The target is a NIPSNAP domain-containing protein from the TACK group.

Target sequence: MLYIFNFNLKEYKVMEYQKFIKENEKTMVEHAPKGWKYMGTYFYVLGFGPYTAAQFWEISDYADFDTFRNHEDPTWLKLMERSMEFGTPEPTPAWLLREAGDTKITEPKKKP

Starting nanobody, numbered sequentially rather than by an antibody scheme: EVQLVESGGGLVQAGGSLRLSCVASGISVSKFQFAWYRQPPGNERDWVATIFSEYMDYADSVKGRFTVSRDNAKNTLYLQMNSLEPEDTATYYCWDGLEDIWGQGTLVTVSS

A model of the two together, with the target as the first chain:
């Protein structure tokens, strides 16, 4: 399943947020909750959606929410807190997507 | 299972104060984004305040009058509402940003 944190960035903070992600992305992955696989951070470039950016995470099932909630890593919590400073004050809802089964291209995934 | 239960609503005169509580079960209130929203009678739900760890922010209409906080020992979020105005009349909701979970709401009525 794909969990998507949608968010809006403060005016003039897009470049600073991109720098923040570049500098901290490895640390964020190293300290992330167990079962949460980081898939990337993306900026919306076209469309009528209310969001500036999205961060994509892969999870296996609903038990991964319990793991997230119980995650007490201070480095993780500090990074999440710092990331909030780039966003507009009103929170945005997340999306949870599951794969439409048997609809993918059948080629094996290539490692980066 | 995560549950959010609001309380502390009631009738108050303009200029008065109320403190709302949101008791969480199944999670710690210190770990992820929580927010207060309000729905005025016959209107859409409006964002009021956000809390994540040490990060707090407010809608412009309530800034300086409302304060969001938490008590980790009681697993409770608070909304302290001061200098209440008739326009603050609404049902107030607590919200969990991870799974988009809402409480049942508590009614606040501010009389002139």
């Amino acid at each position: 399943m794909l969990y998507i944190f949608n968010f809006n960035l403060k005016e003039y903070k897009v470049m600073e947020y991109q720098k923040f992600i570049k500098e901290n992305e490895k640390t964020m992955v190293e300290h992330a909750p167990k079962g949460w696989k980081y898939m990337g951070t993306y900026f919306y470039v076209l469309g009528f959606g209310p969001y500036t950016a999205a961060q994509f995470w892969e999870i296996s099932d609903y038990a991964d929410f319990d793991t997230f909630r119980n995650h007490e890593d201070p480095t993780w919590l500090k990074l999440m807190e710092r990331s909030m400073e780039f966003g507009t004050p009103e929170p945005t809802p997340a999306w949870l997507l599951r794969e439409a089964g048997d609809t993918k291209i059948t080629e094996p995934k290539k490692k980066p | 299972e995560v549950q959010l239960v609001e309380s502390g609503g009631g009738l108050v005169q303009a200029g008065g104060s109320l403190r709302l509580s949101c008791v969480a079960s199944g999670i710690s209130v210190s770990k992820f984004q929580f927010a207060w929203y309000r729905q005025p009678p016959g209107n859409e739900r409006d964002w009021v305040a956000t809390i994540f760890s040490e990060y707090m922010d407010y809608a412009d209409s309530v800034k300086g009058r409302f304060t969001v906080s938490r008590d980790n020992a009681k697993n409770t979020l608070y909304l302290q509402m001061n200098s209440l105005e008739p326009e603050d009349t609404a049902t107030y909701y607590c919200w969990d940003g991870l799974e988009d979970i809402w409480g049942q709401g508590t009614l606040v009525t501010v009389s002139s």

Nothing here was tested at the bench, so the structures and all changes in binding are computed predictions.

## Mutant 1: D100N

D100N is predicted to strengthen binding. Asp100, in the binder's CDR3, has no lasting contact with the target, and Asn100 only brushes the target's Pro93. The mutation removes a negative charge while keeping nearly the same shape, but so faint a contact doesn't explain the gain. Asn100 is carried forward.

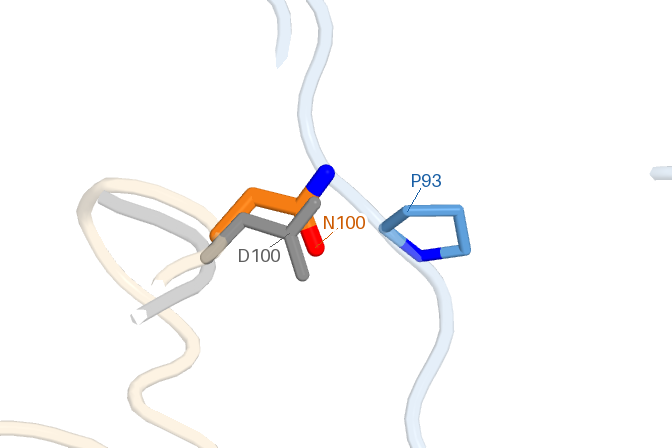
D100N near the target's Pro93, with the old side chain in gray, the new one in orange and target residues in blue. Only one of the repeated predictions is pictured each time, with dashes for its possible hydrogen bonds; a bond that most other predictions lack is treated as absent in the text.

## Mutant 2: G97A

With G97A, predicted binding is about the same as for the best design so far. Gly97 in CDR3 lies just within reach of the target's Tyr3 and Ala94, and Ala97 grazes only Tyr3. There seems to be room for a methyl group, but little for it to do. Gly97 stays.

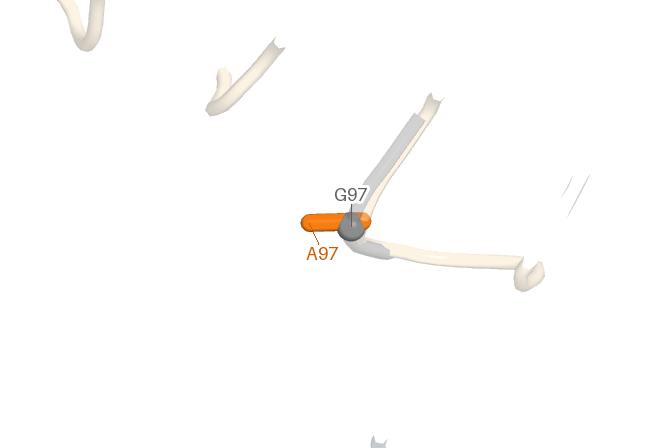
G97A, with no target residue close enough to be drawn.

## Mutant 3: Y55F+D57R+D96S

Y55F+D57R+D96S is predicted to bind worse and is dropped. In CDR2, Tyr55 rests against the target's Met84, whereas Phe55 meets Glu81. Asp57 lies against the target's Pro89, while Arg57 only skims Met84, Glu85 and Pro89. In CDR3, Ser96 cannot replace the salt bridge from Asp96 to the target's Arg69. Losing that charge pair is a plausible cost, though the three mutations can't be separated.

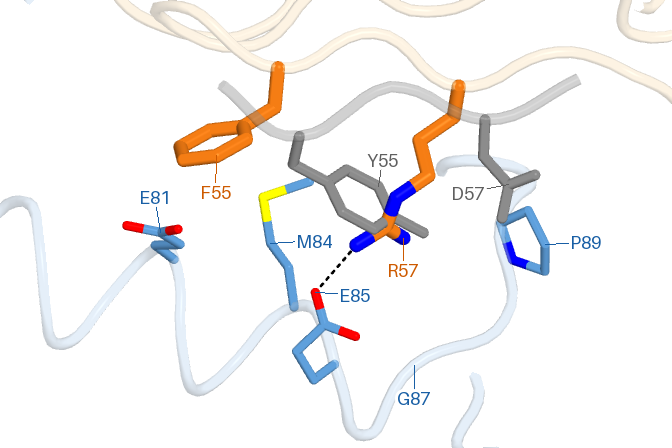
D57R and Y55F beside the target's Glu81, Met84, Glu85, Gly87 and Pro89.

## Mutant 4: E99R

E99R is predicted to destabilize the complex. Glu99 in CDR3 leans on the target's Phe65 and forms a salt bridge with its Arg69. Arg99 keeps the Phe65 contact but loses the bridge and brings a positive charge toward another one. This suggests that the acid matters here, and Glu99 is retained.

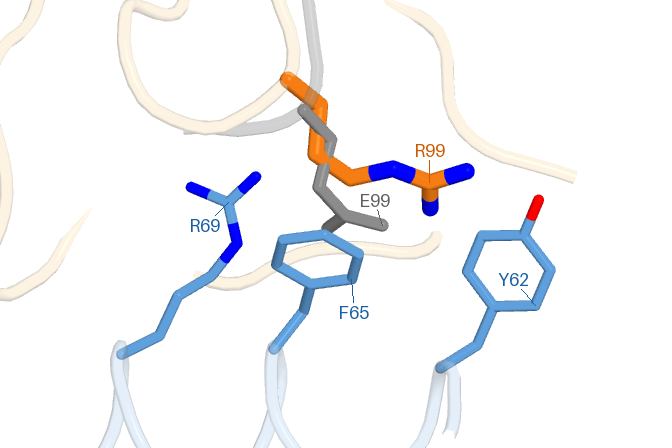
E99R with the target's Tyr62, Phe65 and Arg69.

## Mutant 5: D57G

D57G leaves predicted binding essentially unchanged. Removing the CDR2 side chain gives up most of its contact with the target's Pro89. However, the binder's Tyr55 now reaches that proline and Thr50 hydrogen-bonds to its backbone, so the neighbors may be compensating. The mutation is not kept.

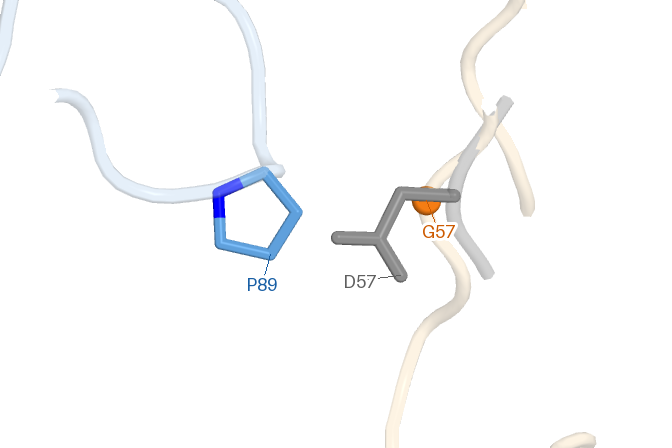
D57G next to the target's Pro89.

## Mutant 6: F52P

Predicted binding is weaker with F52P. Phe52 in CDR2 covers Met80, Glu81 and Met84 on a target helix, while Pro52 hardly reaches Met84. The binder's Ser53 also loses its hydrogen bond and packing with Glu81, Glu54 ends up close to that like charge, and Lys31 leaves the target's Arg69.

New contacts from the binder's Val2 to Arg69 and Thr50 to the Pro89 backbone don't make up for this. Proline probably both uncovers the helix and distorts the loop, so Phe52 stays.

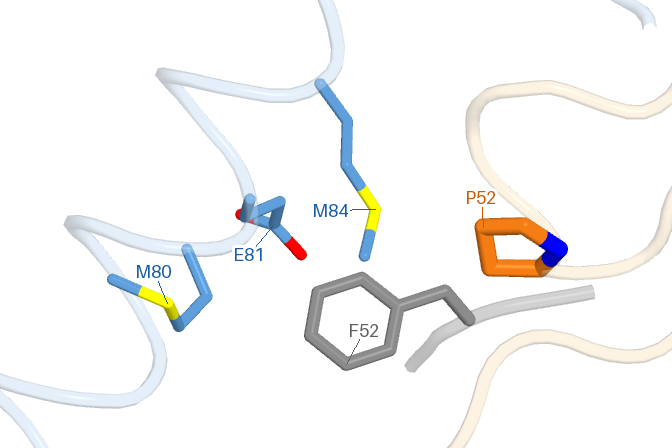
F52P facing the target's Met80, Glu81 and Met84.

## Mutant 7: K31E

K31E is predicted to bind about as well as the best design so far. Lys31 in CDR1 contacts the target's Arg69 and forms a salt bridge with Glu72. Glu31 gives up both and settles against the target's Leu77. Since reversing the charge has so little effect, that bridge appears dispensable. The mutation is not adopted.

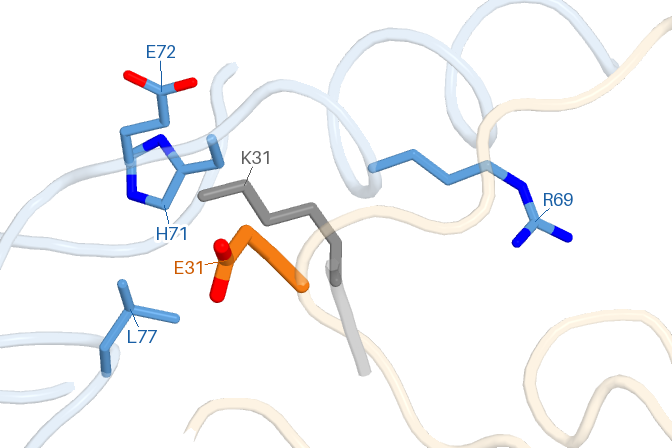
K31E among the target's Arg69, His71, Glu72 and Leu77.

## Mutant 8: F52A

F52A is predicted to weaken binding and is discarded. Ala52 still meets the target's Met84 but can't reach Met80 or Glu81 as Phe52 does. Alanine lacks proline's backbone constraint, so the simplest reading of both results is that this position needs enough nonpolar bulk to span the helix face.

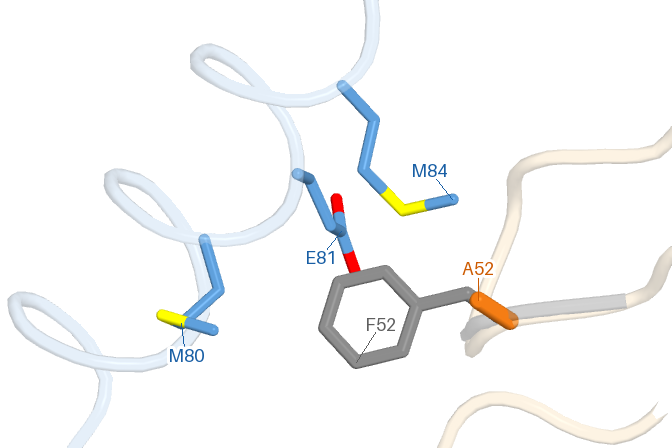
F52A opposite the target's Met80, Glu81 and Met84.

## Mutant 9: G97D

The G97D mutant is predicted to bind worse. Like Gly97, Asp97 has only glancing contact with the target's Tyr3 and Ala94, and it also grazes Thr92. The binder's Leu98 gains packing against Tyr3, while Lys31 loses it with Arg69. Alanine was tolerated here, so the likely problem is a larger, charged group with no partner to offset the water it sheds. Gly97 remains.

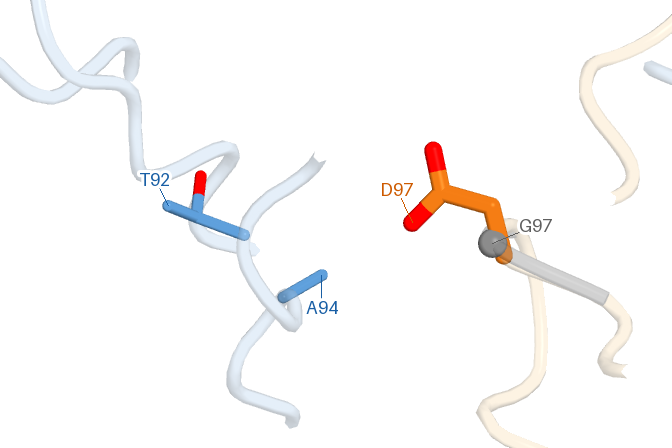
G97D near the target's Thr92 and Ala94.

## Mutant 10: Q33L+F52L+M56I

Q33L+F52L+M56I is predicted to stabilize the complex. Gln33 in CDR1 only skirts the target's Met84 and Pro91, whereas Leu33 sits against Pro91, a good nonpolar match for the proline ring. Leu52 covers Met80, Glu81 and Met84 as Phe52 did, so the helix apparently doesn't require an aromatic partner. Neither Met56 nor Ile56 in CDR2 has a lasting target contact.

The binder's Thr50 also gains a hydrogen bond to the Pro89 backbone, and Glu54 gains packing with Glu81. No single mutation can be credited, and all three join Asn100 in the best design so far.

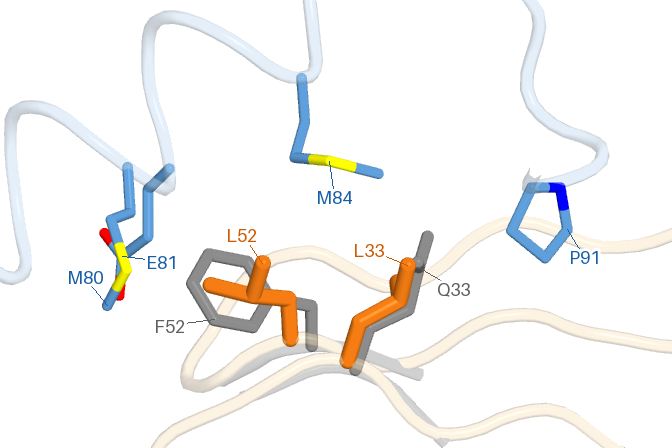
F52L and Q33L with the target's Met80, Glu81, Met84 and Pro91.

## Mutant 11: F34A+L98K+N100R

Predicted binding is far weaker with F34A+L98K+N100R. Leu98 in CDR3 nestles among the target's Tyr3, Trp36, Phe65, Phe68 and Arg69, and its backbone hydrogen-bonds to Tyr3. Lys98 retains only Phe68 and Arg69, bonding to their backbones. Arg100 bonds to the target's Thr92 backbone and contacts Ala94, while Ala34 in CDR1 loses the faint touch Phe34 had on Arg69.

Elsewhere, the binder's Leu33 and Trp47 leave Pro91, and Ser53 loses its hydrogen bond to Glu81 as the Tyr55 backbone gains one. A charge in the aromatic patch is a likely culprit, though shrinking the normally buried Phe34 could also unsettle the nanobody. None of these is kept.

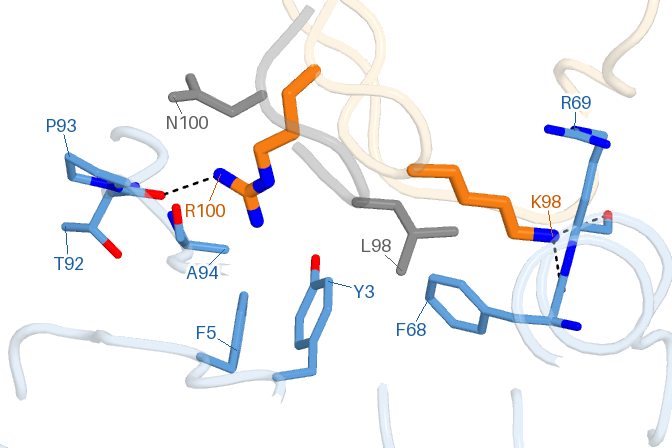
L98K and N100R with the target's Tyr3, Phe5, Phe68, Arg69, Thr92, Pro93 and Ala94.

## Mutant 12: A35V+S53D+E99D

A35V+S53D+E99D is predicted to bind much worse and is set aside. The mutant can't be placed reliably on the target, so only the old contacts can guide us. Ala35 in CDR1 grazes the target's Pro91, Ser53 hydrogen-bonds to Glu81, and Glu99 engages Phe65 and Arg69. Asp53 might repel Glu81, the shorter Asp99 might fall short of Arg69, and Val35 might crowd its neighbors.

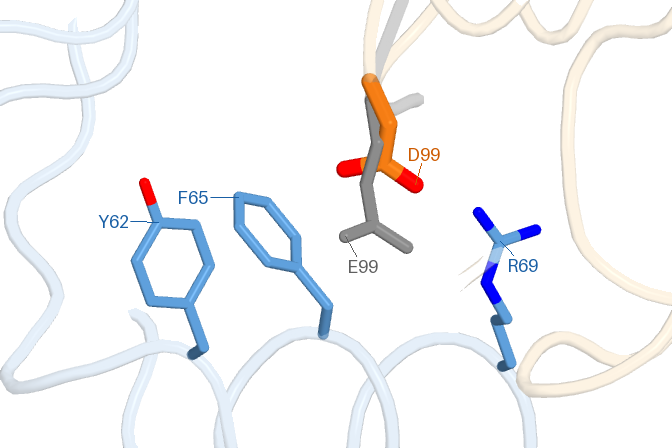
E99D, overlaid on the earlier design's pose, with the target's Tyr62, Phe65 and Arg69.

## Mutant 13: L33V+E54I+G97N

L33V+E54I+G97N is predicted to destabilize the complex severely. The shorter Val33 scarcely reaches the target's Pro91. In CDR2, Ile54 loses Glu54's backbone hydrogen bond and most of its contact with the target's Glu81, and Leu52 slips off Glu81 too.

Asn97 gains a hydrogen bond to the target's Thr92 backbone, and the binder's Tyr37, Thr50 and Trp95 pick up Glu90, Pro91 and Pro93, respectively. The binder seems to trade its hold on the helix for loop contacts that are worth less. These mutations are left behind.

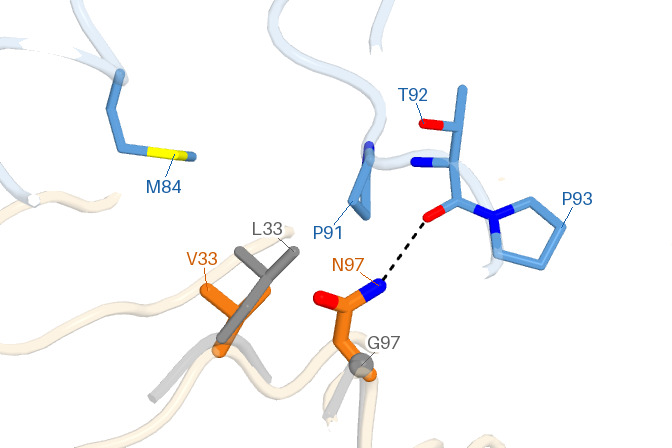
G97N and L33V beside the target's Met84, Pro91, Thr92 and Pro93.

## Mutant 14: F32L+T50M+L98Q

F32L+T50M+L98Q is predicted to weaken binding sharply and is not kept. Phe32 in CDR1 contacts the target's Phe68 and Met80, while Leu32 contacts Phe68 and Arg69. Met50 in CDR2 lies against Pro91 but can't make Thr50's hydrogen bond to the Pro89 backbone. Gln98 preserves the backbone bond to Tyr3, yet of Leu98's packing partners it keeps only Phe68.

The binder's Asp96 loses its bridge to Arg69 and Leu52 leaves Glu81, although Tyr37 and Trp95 gain Glu90 and Pro93. Poorer coverage of the aromatic patch probably contributes, but it isn't isolated.

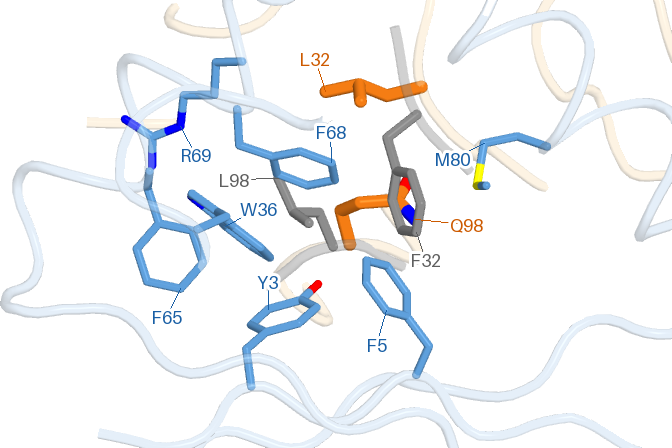
L98Q and F32L with the target's Tyr3, Phe5, Trp36, Phe65, Phe68, Arg69 and Met80.

## Mutant 15: G26E+F32I+L98Y

For G26E+F32I+L98Y, predicted binding is roughly level with the best design so far. Ile32 only brushes the target's Phe68, but Tyr98 keeps the backbone bond to Tyr3 and contacts Phe5, Phe68 and Met80. Its ring may take over the surface that Phe32 vacates. In CDR1, Glu26 swaps glycine's faint contact with the target's Asp66 for one with Arg69.

The binder's Leu33 gains Met84 and Tyr37 bonds to Glu90, while Glu54, Asp57 and Asp96 lose interactions with Glu81, Pro89 and Arg69, respectively. Gains and losses appear to cancel, and the mutations are not adopted.

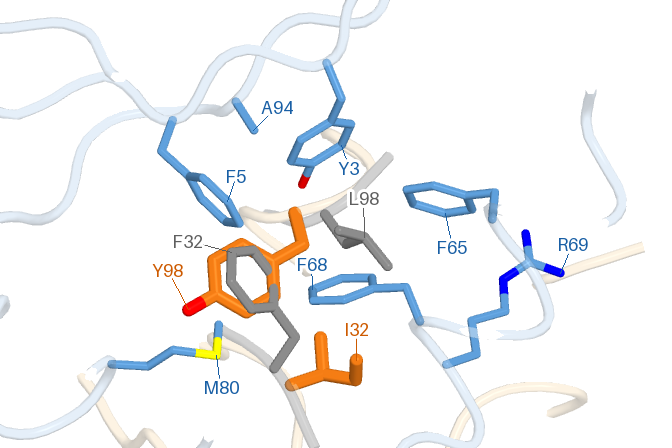
L98Y and F32I with the target's Tyr3, Phe5, Phe65, Phe68, Arg69, Met80 and Ala94.

## Mutant 16: S28T

S28T is predicted to bind better. Ser28 in CDR1 is only marginally in contact with the target's Arg69, whereas Thr28 hydrogen-bonds to it through its own backbone. The binder's Ser30 also comes against Arg69, and Lys31 loses its salt bridge to Glu72, which already looked dispensable. Threonine's branched side chain may favor a loop shape that fits around the arginine. Thr28 is carried forward.

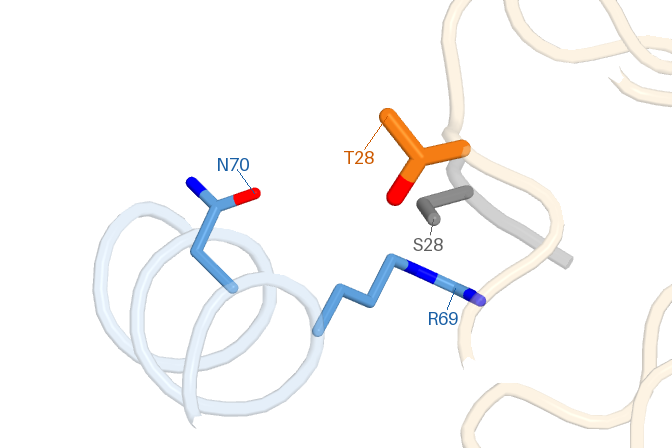
S28T near the target's Arg69 and Asn70.

## Mutant 17: F32L+D57L+L98A

With F32L+D57L+L98A, predicted binding is much weaker, and no dependable arrangement of the complex emerges. Beforehand, Phe32 contacts the target's Phe5 and Phe68, Asp57 lies against Pro89, and Leu98 covers Trp36, Phe65, Phe68 and Arg69. Shrinking both 32 and 98 plausibly leaves the aromatic patch underfilled, though Leu57 may also play a part. The mutant is dropped.

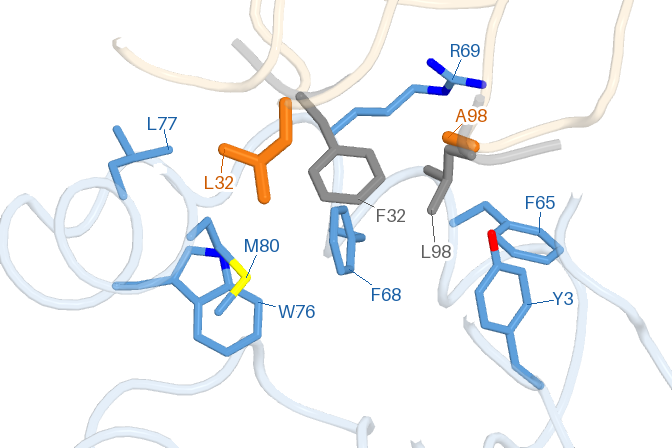
L98A and F32L, overlaid on the earlier design's pose, with the target's Tyr3, Phe65, Phe68, Arg69, Trp76, Leu77 and Met80.

## What this target wants

The best design overall is mutant 16, carrying S28T+Q33L+F52L+M56I+D100N. It is predicted to bind far better than the starting nanobody, with a confidently modelled interface.

Final sequence: EVQLVESGGGLVQAGGSLRLSCVASGITVSKFLFAWYRQPPGNERDWVATILSEYIDYADSVKGRFTVSRDNAKNTLYLQMNSLEPEDTATYYCWDGLENIWGQGTLVTVSS

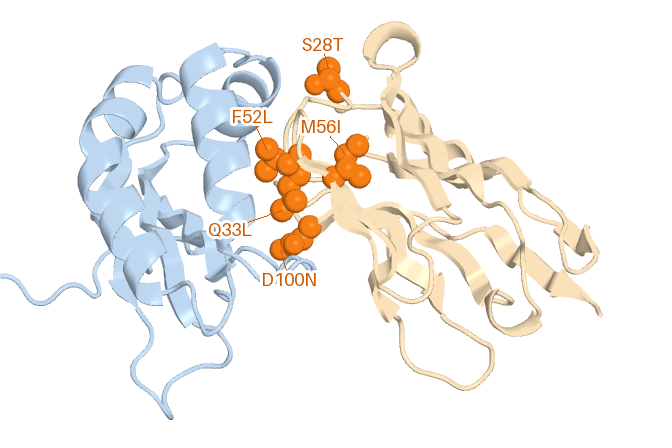
The final complex, with the target in pale blue, the binder in pale orange and side chains that differ from the start as orange spheres.

The predictions favor large, mostly nonpolar side chains over the target's aromatic patch of Phe5, Trp36, Phe65 and Phe68. The binder's Phe32 and Leu98 supply them, with the backbone of 98 bonded to the target's Tyr3. Tyrosine at 98 is tolerated alongside Ile32, while lysine, glutamine and alanine appear only in combinations predicted to bind much worse.

Beside that patch, the target's Arg69 favors acidic partners, most clearly the binder's Glu99, supported by Asp96 and the Thr28 backbone. The helix bearing Met80, Glu81 and Met84 favors leucine or phenylalanine at binder position 52, with Ser53 and the Glu54 backbone hydrogen-bonding to Glu81. The target's Pro89 to Pro91 loop suits nonpolar contact from Leu33, Trp47 and Trp95, plus a hydrogen bond from Thr50.

Binder positions 31 and 57 look more forgiving, and asparagine is preferred to aspartate at 100. The predictions argue against alanine or proline at 52, arginine at 99 and aspartate at 97, where glycine or alanine fits. They also give no support to adding polar contacts at the expense of nonpolar coverage.